User: How does a small binder grip a site that combines backbone hydrogen-bonding groups, greasy methionine and aromatic side chains, and scattered acids? The target is a YCII-related domain-containing protein from Alphaproteobacteria.

Target: MRPTFPFDATEAEMAAMGQHMAYWQQQAEAGPAIAVGPVFDPAGAWGLALVEADDEAQARRLSEDDPITGMNLGFSYEVLPVPSLILRRG

Starting minibinder: SKKKIYILRYRYSEPEPAAKAWAWYELALILIFQAKGKSKEEKEALIKKARRTLRRMLREARRIVEAAQ

The predicted pose of the binder on its target:
């Protein structure tokens, strides 16, 4: 992503983010995504997708299926295991 | 079969100032998504918040351009 974004953002770049969010909306509604959203980390903003998967390879495929992957926009994914969760009581 | 949990952490951009602008844009899109299925009053409130969020994105972008000059 270039330093002048979003002032010089193309229609295609803005549409790519829309496709990215539509993808995760679908995964949250009917797929394996538990929660998705931006994290305004002081060390640098990033995005969170908390997912269920059989293994790391399947989780990585979920990131690869994101239409923004491979559009050469500086978008990158990391896959981080979460071995266990404590959930609030129902 | 057993399902496991993963965090997929996605980075918007380098350098960092542009990453924050993308994060504001994503938040605006999420607010629009949350409006789906809401009452008219709730939809209007969420859309208004999305508009404020987009203004924050543009303000952040302006700061980036001004700092680069």
């Amino acid at each position: 992503m270039r330093p002048t974004f979003p002032f010089d953002a193309t229609e295609a770049e803005m549409a790519a983010m829309g496709q990215h969010m539509a993808y995760w909306q679908q995964q949250a509604e009917a797929g394996p995504a538990i929660a998705v959203g931006p994290v305004f980390d002081p060390a640098g903003a990033w995005g969170l997708a908390l997912v269920e998967a059989d293994d790391e390879a399947q989780a990585r495929r979920l990131s690869e299926d994101d239409p923004i992957t491979g559009m050469n926009l500086g978008f990158s994914y990391e896959v981080l295991p979460v071995p266990s969760l404590i959930l609030r009581r129902g | 079969s057993k399902k496991k949990i993963y965090i997929l952490r996605y980075r918007y951009s380098e350098p960092e100032p542009a990453a924050k602008a993308w994060a504001w844009y994503e938040l605006a899109l999420i607010l629009i998504f949350q409006a789906k299925g809401k009452s008219k009053e709730e939809k209007e409130a969420l859309i208004k918040k999305a508009r404020r969020t987009l203004r924050r994105m543009l303000r952040e972008a302006r700061r980036i351009v001004e700092a680069a000059q």

Reply: It has to cover nonpolar surface while satisfying the polar groups it buries. All structures and outcomes here are computed, with no laboratory measurement behind them. Substitutions name binder residues, and their contact partners are the target's. Each step is compared with the parent, the best design so far.

User: Binder Lys4 pairs with target Ala53, Arg9 salt-bridges Glu78, and Tyr10 touches His20 and Tyr77. What affinity change is expected from p.Lys4Glu, p.Arg9Lys and p.Tyr10Lys?

Reply: None to speak of, so the parent stays. The salt bridge goes, but Lys10 hydrogen-bonds to His20 and backbone pairing survives, perhaps compensating.

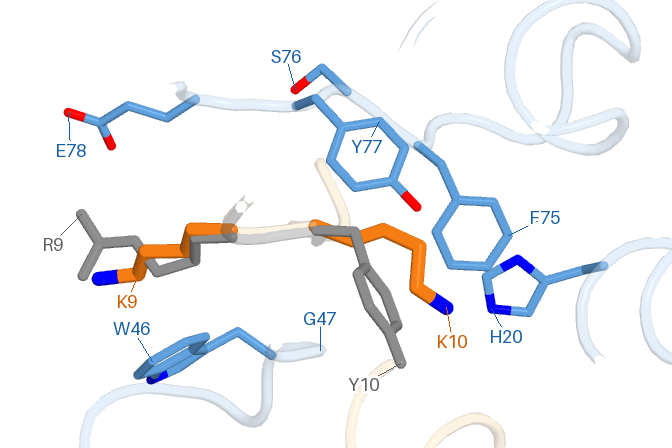
Binder p.Tyr10Lys and p.Arg9Lys, old side chains gray and new orange, with target His20 and Glu78 in blue. The close-ups each come from a single predicted structure, whose polar contacts are dashed; the text goes by what most predictions agree on, which may be fewer bonds.

User: Lys4 pairs with Ala53, Ile7 contacts Leu48, Leu80 and Val82, and Leu58 grazes Phe7. What do p.Lys4Met, p.Ile7Tyr and p.Leu58Ile do to binding?

Reply: They weaken predicted binding. Tyr7 trades Val82 for Trp46, and Ile58 has no stable partner. The aliphatic patch may fit isoleucine better than a ring.

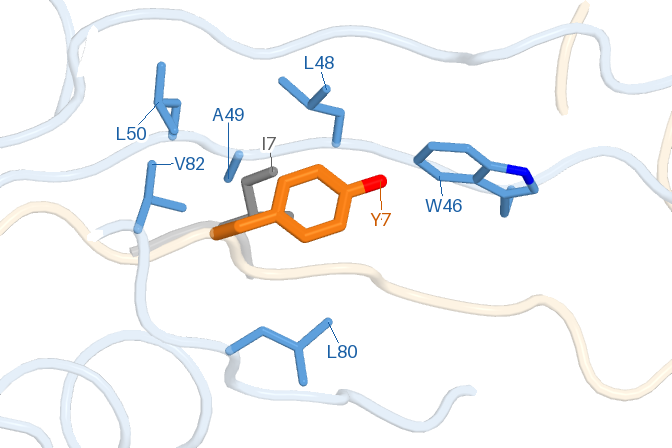
p.Ile7Tyr beside target Trp46, Leu48 and Val82.

User: Ala19 brushes Ala45, Trp22 touches Phe5 and Met17, and Tyr25 meets Met14 and Met17. How would a version with p.Ala19Ile, p.Trp22Val and p.Tyr25Met compare?

Reply: Its predicted affinity is lower. No reliable pose emerges, so lost aromatic cover over the methionines is only a possible cause.

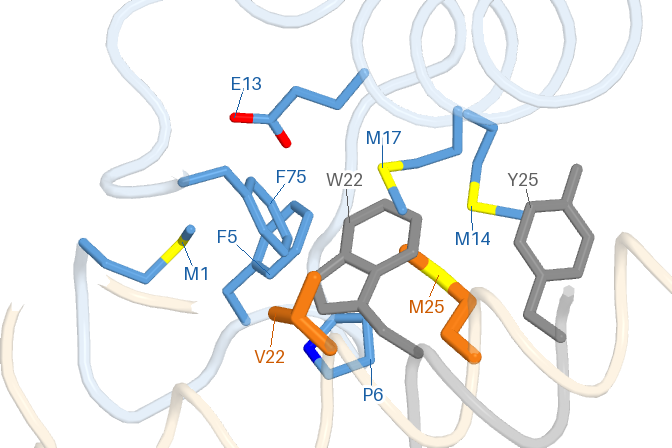
p.Trp22Val and p.Tyr25Met with target Phe5, Met14 and Met17.

User: Ala23 touches Phe40, Glu26 meets Met21 and Pro38, and Phe33 meets Gln25. Briefly, p.Ala23Ile, p.Glu26Gln and p.Phe33Tyr: the effect on binding?

Reply: They impair it in the prediction. The binder's placement is too uncertain to show why.

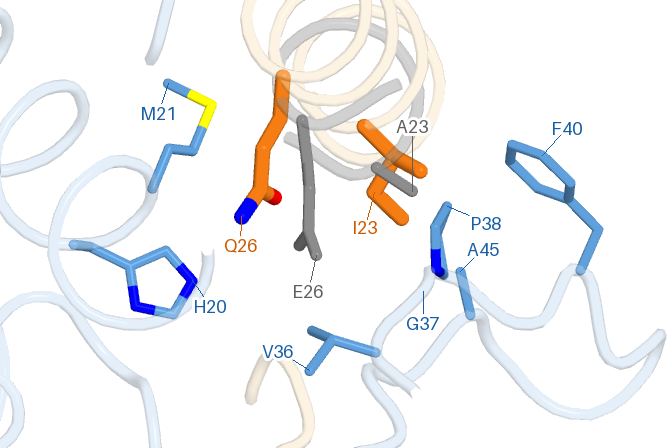
p.Glu26Gln and p.Ala23Ile with target Met21, Pro38 and Phe40.

User: Ala18 skims Phe5, Glu26 rests against Met21, and Phe33 against Gln25. Tighter or looser after p.Ala18Tyr, p.Glu26Val and p.Phe33Tyr?

Reply: Far looser, as modelled, with no dependable geometry. Binder positions 26 and 33 change in both this step and the previous one, but neither is isolated.

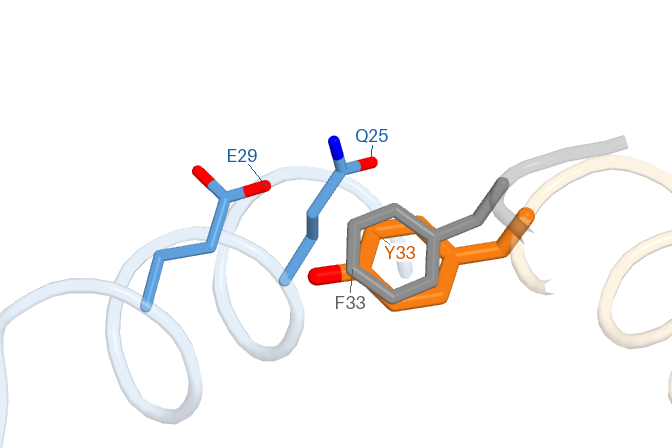
p.Phe33Tyr laid onto the parent's pose, near target Gln25 and Glu29.

User: Arg9 contacts Trp46 and Glu78, while Ala19 just reaches Ala45. Will p.Arg9Met and p.Ala19Ile let the binder engage more strongly?

Reply: No, less strongly, by prediction. Methionine cannot form a salt bridge, but that loss is tolerated with Lys9, so bulk at binder position 19 is also suspect. The pose is unresolved.

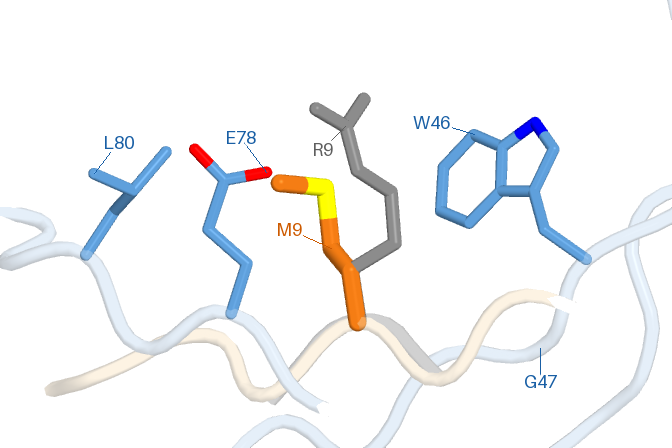
p.Arg9Met with target Trp46 and Glu78.

User: Ile7 lies against Leu48, and Leu29 and Ile30 share Met21. What change is expected from p.Ile7Val, p.Leu29Arg and p.Ile30Thr?

Reply: A large decrease in predicted affinity. No trustworthy structure results, but shrinking nonpolar contacts or making them polar plausibly costs burial.

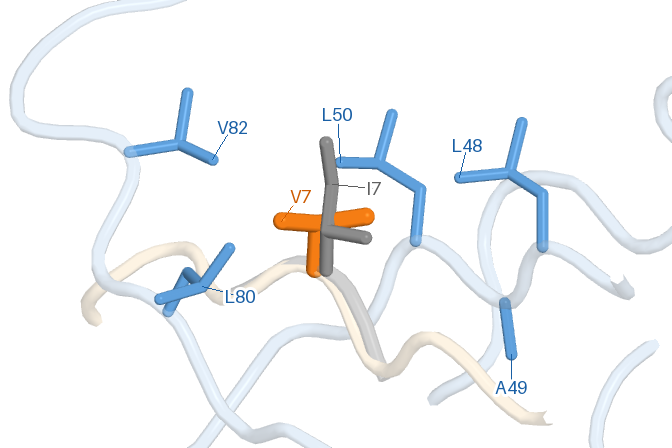
p.Ile7Val among target Leu48, Leu80 and Val82.

User: Glu16 and Tyr25 hydrogen-bond to the target backbone at Ala45 and Met14, respectively. What do p.Glu16Thr and p.Tyr25Asp do?

Reply: They greatly weaken modelled binding. The new contacts are uncertain, though a short carboxylate probably suits the target's methionines poorly.

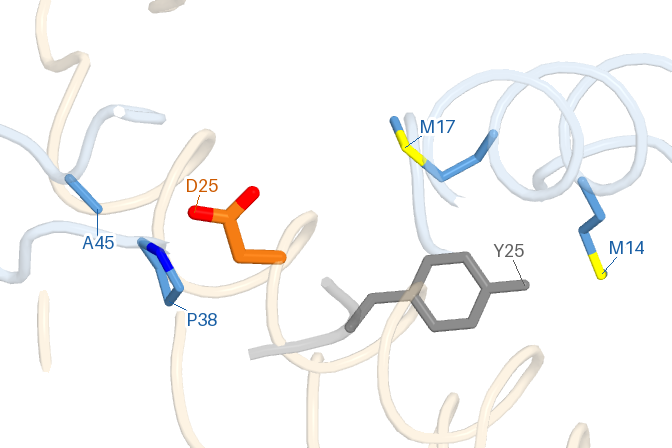
p.Tyr25Asp near target Met14 and Met17.

User: Tyr10 touches His20, Phe75 and Tyr77, and Ile64 grazes Pro3. Imagine the parent with p.Tyr10Ser and p.Ile64Tyr: how does it compare?

Reply: Predicted affinity is comparable. Ser10 keeps the backbone pairing with Gly47 and adds a hydrogen bond there, while Tyr64 settles against Pro3. These may offset the missing ring.

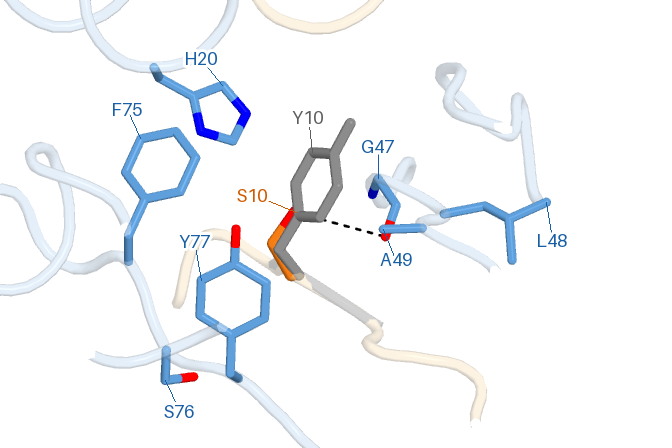
p.Tyr10Ser with target Gly47 and Tyr77.

User: Tyr12 contacts Met17, Ala45, Trp46 and Phe75, and Leu29 spans Met17 and Met21. In brief, p.Tyr12Phe plus p.Leu29Ser?

Reply: No notable computed effect. Phe12 keeps Phe75 and picks up Met1 and Leu73, while Ser29 retains Met21, suggesting some tolerance at both positions.

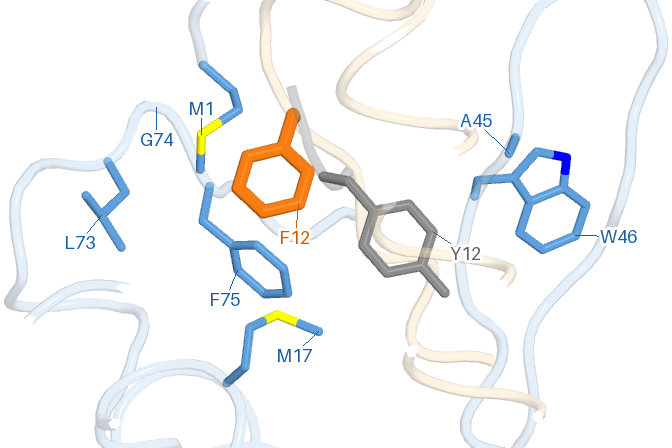
p.Tyr12Phe with target Met1, Leu73 and Phe75.

User: Arg11 pairs with Ser76, Leu58 skims Phe7, and Ala61 touches Pro6 and Phe7. Tighter or looser with p.Arg11Ala, p.Leu58Val and p.Ala61Phe?

Reply: Neither, really, in the prediction. Ala11 keeps the backbone bond and touches Trp46, and Phe61 holds Phe7, which may suffice.

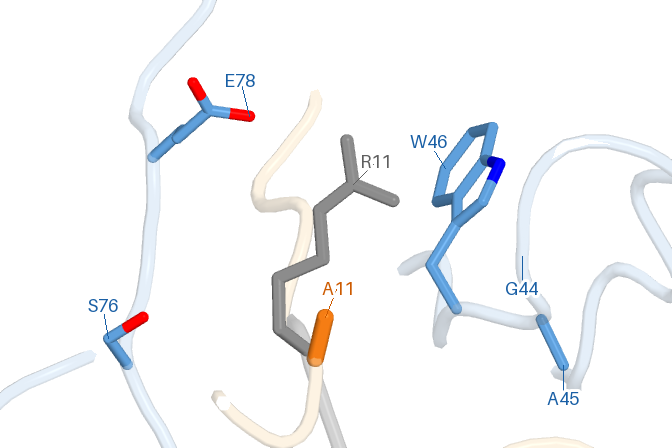
p.Arg11Ala beside target Trp46 and Ser76.

User: Tyr12 lies against Trp46 and Phe75, and Ala68 lacks a regular partner. Will p.Tyr12Phe and p.Ala68Gln strengthen engagement?

Reply: No, predicted binding is about as strong, so the starting design remains the parent. Gln68 reaches Pro3 and Phe12 again keeps Phe75, so the hydroxyl looks dispensable.

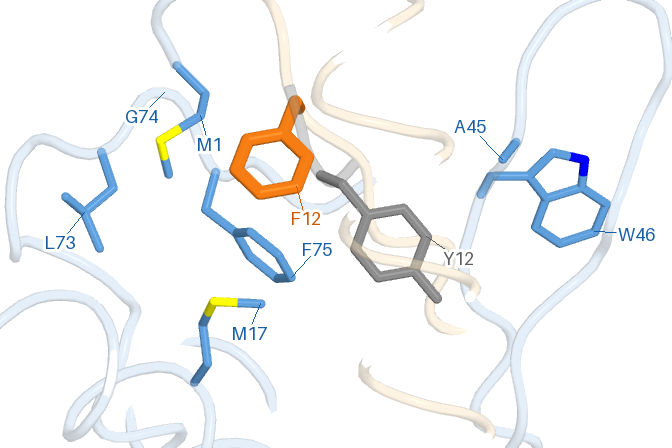
p.Tyr12Phe near target Met1, Trp46 and Phe75.

User: Lys20 touches Phe40, Tyr25 covers Met14 and Met17, and Leu27 brushes Pro38 and Phe40. What is expected from p.Lys20Arg, p.Tyr25Trp and p.Leu27Gln?

Reply: A large increase in predicted affinity, making this the parent. Trp25 keeps both methionines and adds Phe5 and Ala9, while Arg20 and Gln27 make only glancing contact. The broader ring may help, but the credit belongs to the set.

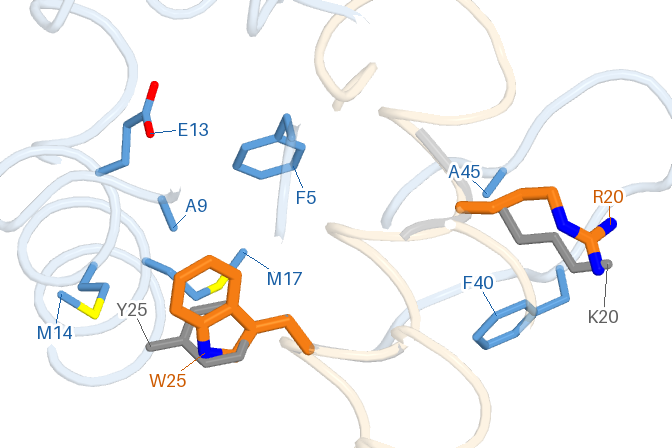
p.Tyr25Trp and p.Lys20Arg with target Phe5, Met14, Met17 and Phe40.

User: Here Tyr10 touches His20, Glu14 pairs with Met1, and Phe33 meets Gln25 and Glu29. What do p.Tyr10Arg, p.Glu14Phe and p.Phe33Leu do?

Reply: They strengthen predicted binding and are carried forward. Arg10 hydrogen-bonds to His20, Phe14 nestles against Phe5, Pro6 and Phe75, and Leu33 grazes Met21. Filling that aromatic patch plausibly contributes.

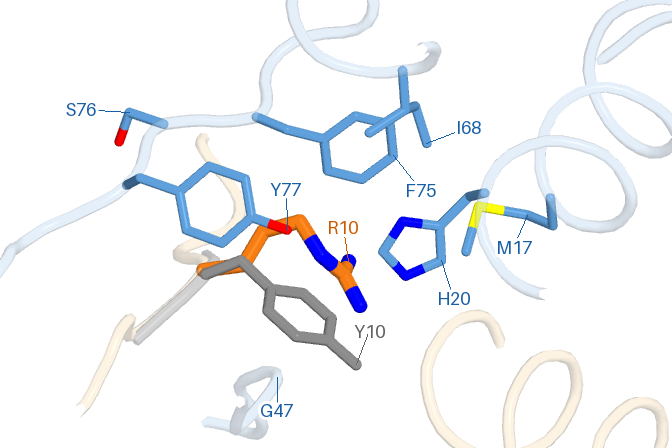
p.Tyr10Arg with target His20, Phe75 and Tyr77.

User: Tyr6 and Glu16 hydrogen-bond to the backbones of Glu56 and Ala45, and Arg11 now salt-bridges Glu78. How would a variant with p.Tyr6Phe, p.Arg11Glu and p.Glu16Leu compare?

Reply: Its computed affinity is lower. Both hydrogen bonds vanish, Glu11 sits near Glu78, and binder Arg9 loses its salt bridge too. Charge repulsion and lost polar contacts are likely causes.

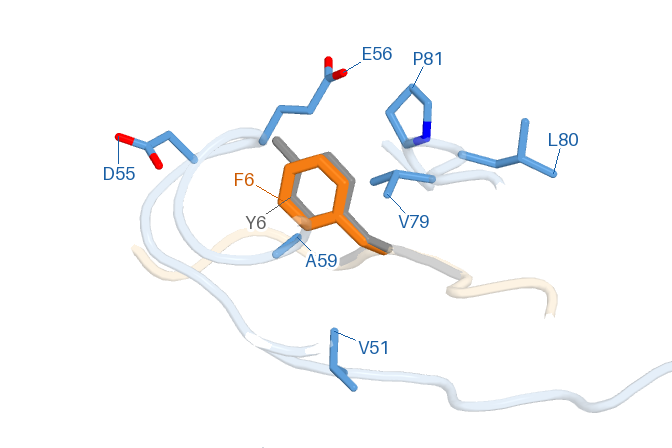
p.Tyr6Phe beside target Glu56 and Pro81.

User: Ile5 contacts Leu50, Glu52 and Val82, Glu26 meets Met17 and Pro38, and Gln27 touches Phe40. Briefly, p.Ile5Val, p.Glu26Phe and p.Gln27Met?

Reply: They impair predicted binding. Val5 swaps Glu52 for Ile34 and Phe26 spreads over more surface, but binder Phe14 leaves Phe5 and Pro6. The contacts give no clear explanation.

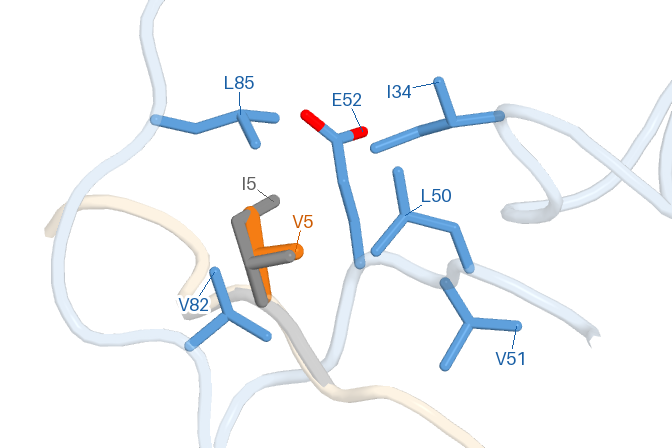
p.Ile5Val among target Ile34, Leu50 and Val82.

User: Lys4 pairs with Ala53, Leu8 sits among Trp24, Val51 and Ala59, and Ala23 faces Phe40. Tighter or looser after p.Lys4Phe, p.Leu8Tyr and p.Ala23Ile?

Reply: Much looser, by prediction. Tyr8 keeps the same neighbours and hydrogen-bonds to Ala59, and Ile23 adds Pro38 and Ala45, but binder Trp24 and Gln27 lose Phe40. Extra bulk may disturb the fit.

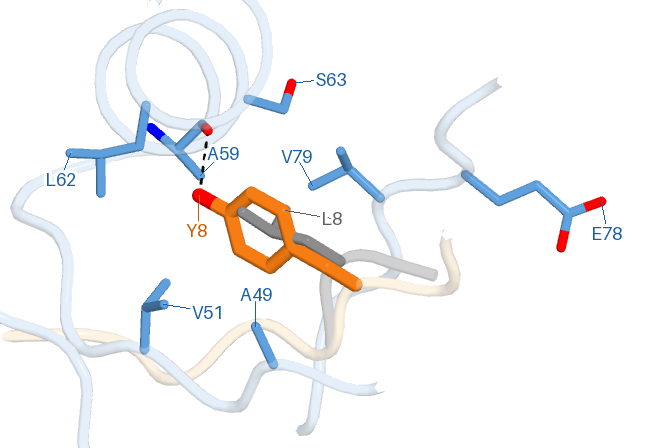
p.Leu8Tyr among target Val51, Ala59 and Val79.

User: Trp25 now contacts Met14 and Met17, and Ala28 has no lasting contact. Will p.Trp25Tyr and p.Ala28Glu give stronger engagement?

Reply: Yes, stronger as modelled, and this becomes the parent. Tyr25 matches tryptophan's contacts and Glu28 finds no stable target partner, while binder Arg51 gains a salt bridge to target Glu11. The benefit may be indirect, and tryptophan is evidently not required here.

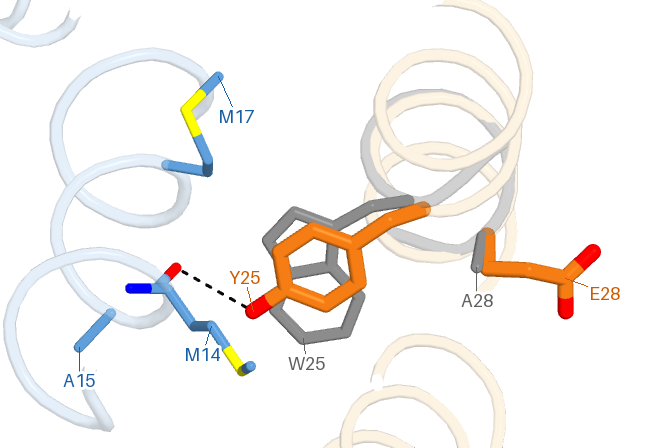
p.Trp25Tyr and p.Ala28Glu with target Met14, Ala15 and Met17.

User: Arg10 hydrogen-bonds to His20 and touches Ile68, and Phe14 meets Phe5, Pro6 and Phe75. What change is expected from p.Arg10Ala and p.Phe14Tyr?

Reply: A decrease in predicted affinity. Ala10 loses His20 and Ile68, and Tyr14 exchanges Phe75 for Gly74. Either may matter, though the earlier tolerance of Ser10 cautions against blaming size alone.

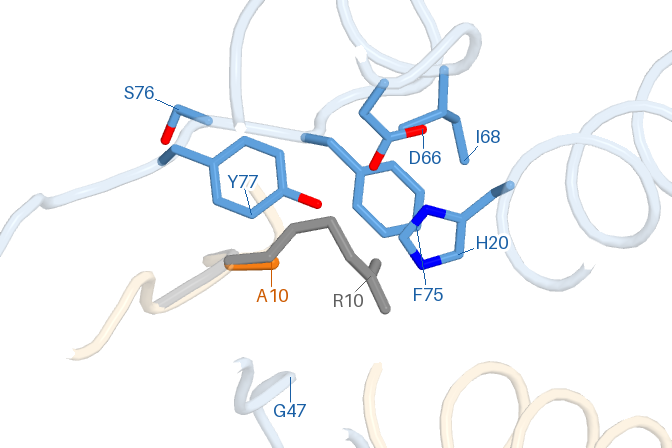
p.Arg10Ala with target His20, Ile68 and Phe75.

User: Which design comes out best overall?

Reply: The one carrying p.Tyr10Arg, p.Glu14Phe, p.Lys20Arg, p.Leu27Gln, p.Ala28Glu and p.Phe33Leu, with Tyr25 restored. Its predicted binding is far better than the start's, and its interface is modelled with confidence.

Sequence: SKKKIYILRRRYSFPEPAARAWAWYEQELILILQAKGKSKEEKEALIKKARRTLRRMLREARRIVEAAQ

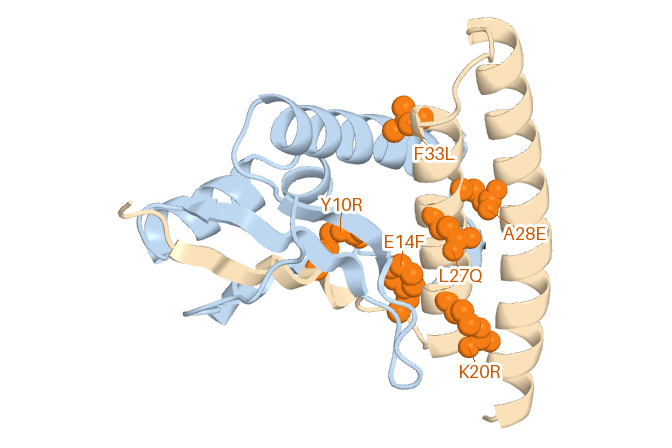
The whole final complex, target pale blue and binder pale orange, with side chains that differ from the start as orange spheres.

User: So what does this target want from a binder?

Reply: The predictions favor a binder strand, residues 4 to 11, paired with the target's backbone. It carries aliphatic Ile5, Ile7 and Leu8 against nonpolar patches, Tyr6 bonding to Glu56, Arg9 and Arg11 beside Glu78, and a long hydrogen-bond donor at position 10 for His20.

Beyond the strand, they favor aromatic rings at binder positions 12, 14, 22 and 25, covering target Phe75, Phe5, Met14 and Met17. Binder Glu26, Leu29 and Ile30 lie over Met21, and Arg51 and Arg55 pair with target Glu11.

They disfavor acids at binder positions 11 and 25, extra bulk at 8, 19 and 23, and replacing Ile7 or Glu26. Each of these warnings is an inference, since every substitution comes in combination with others.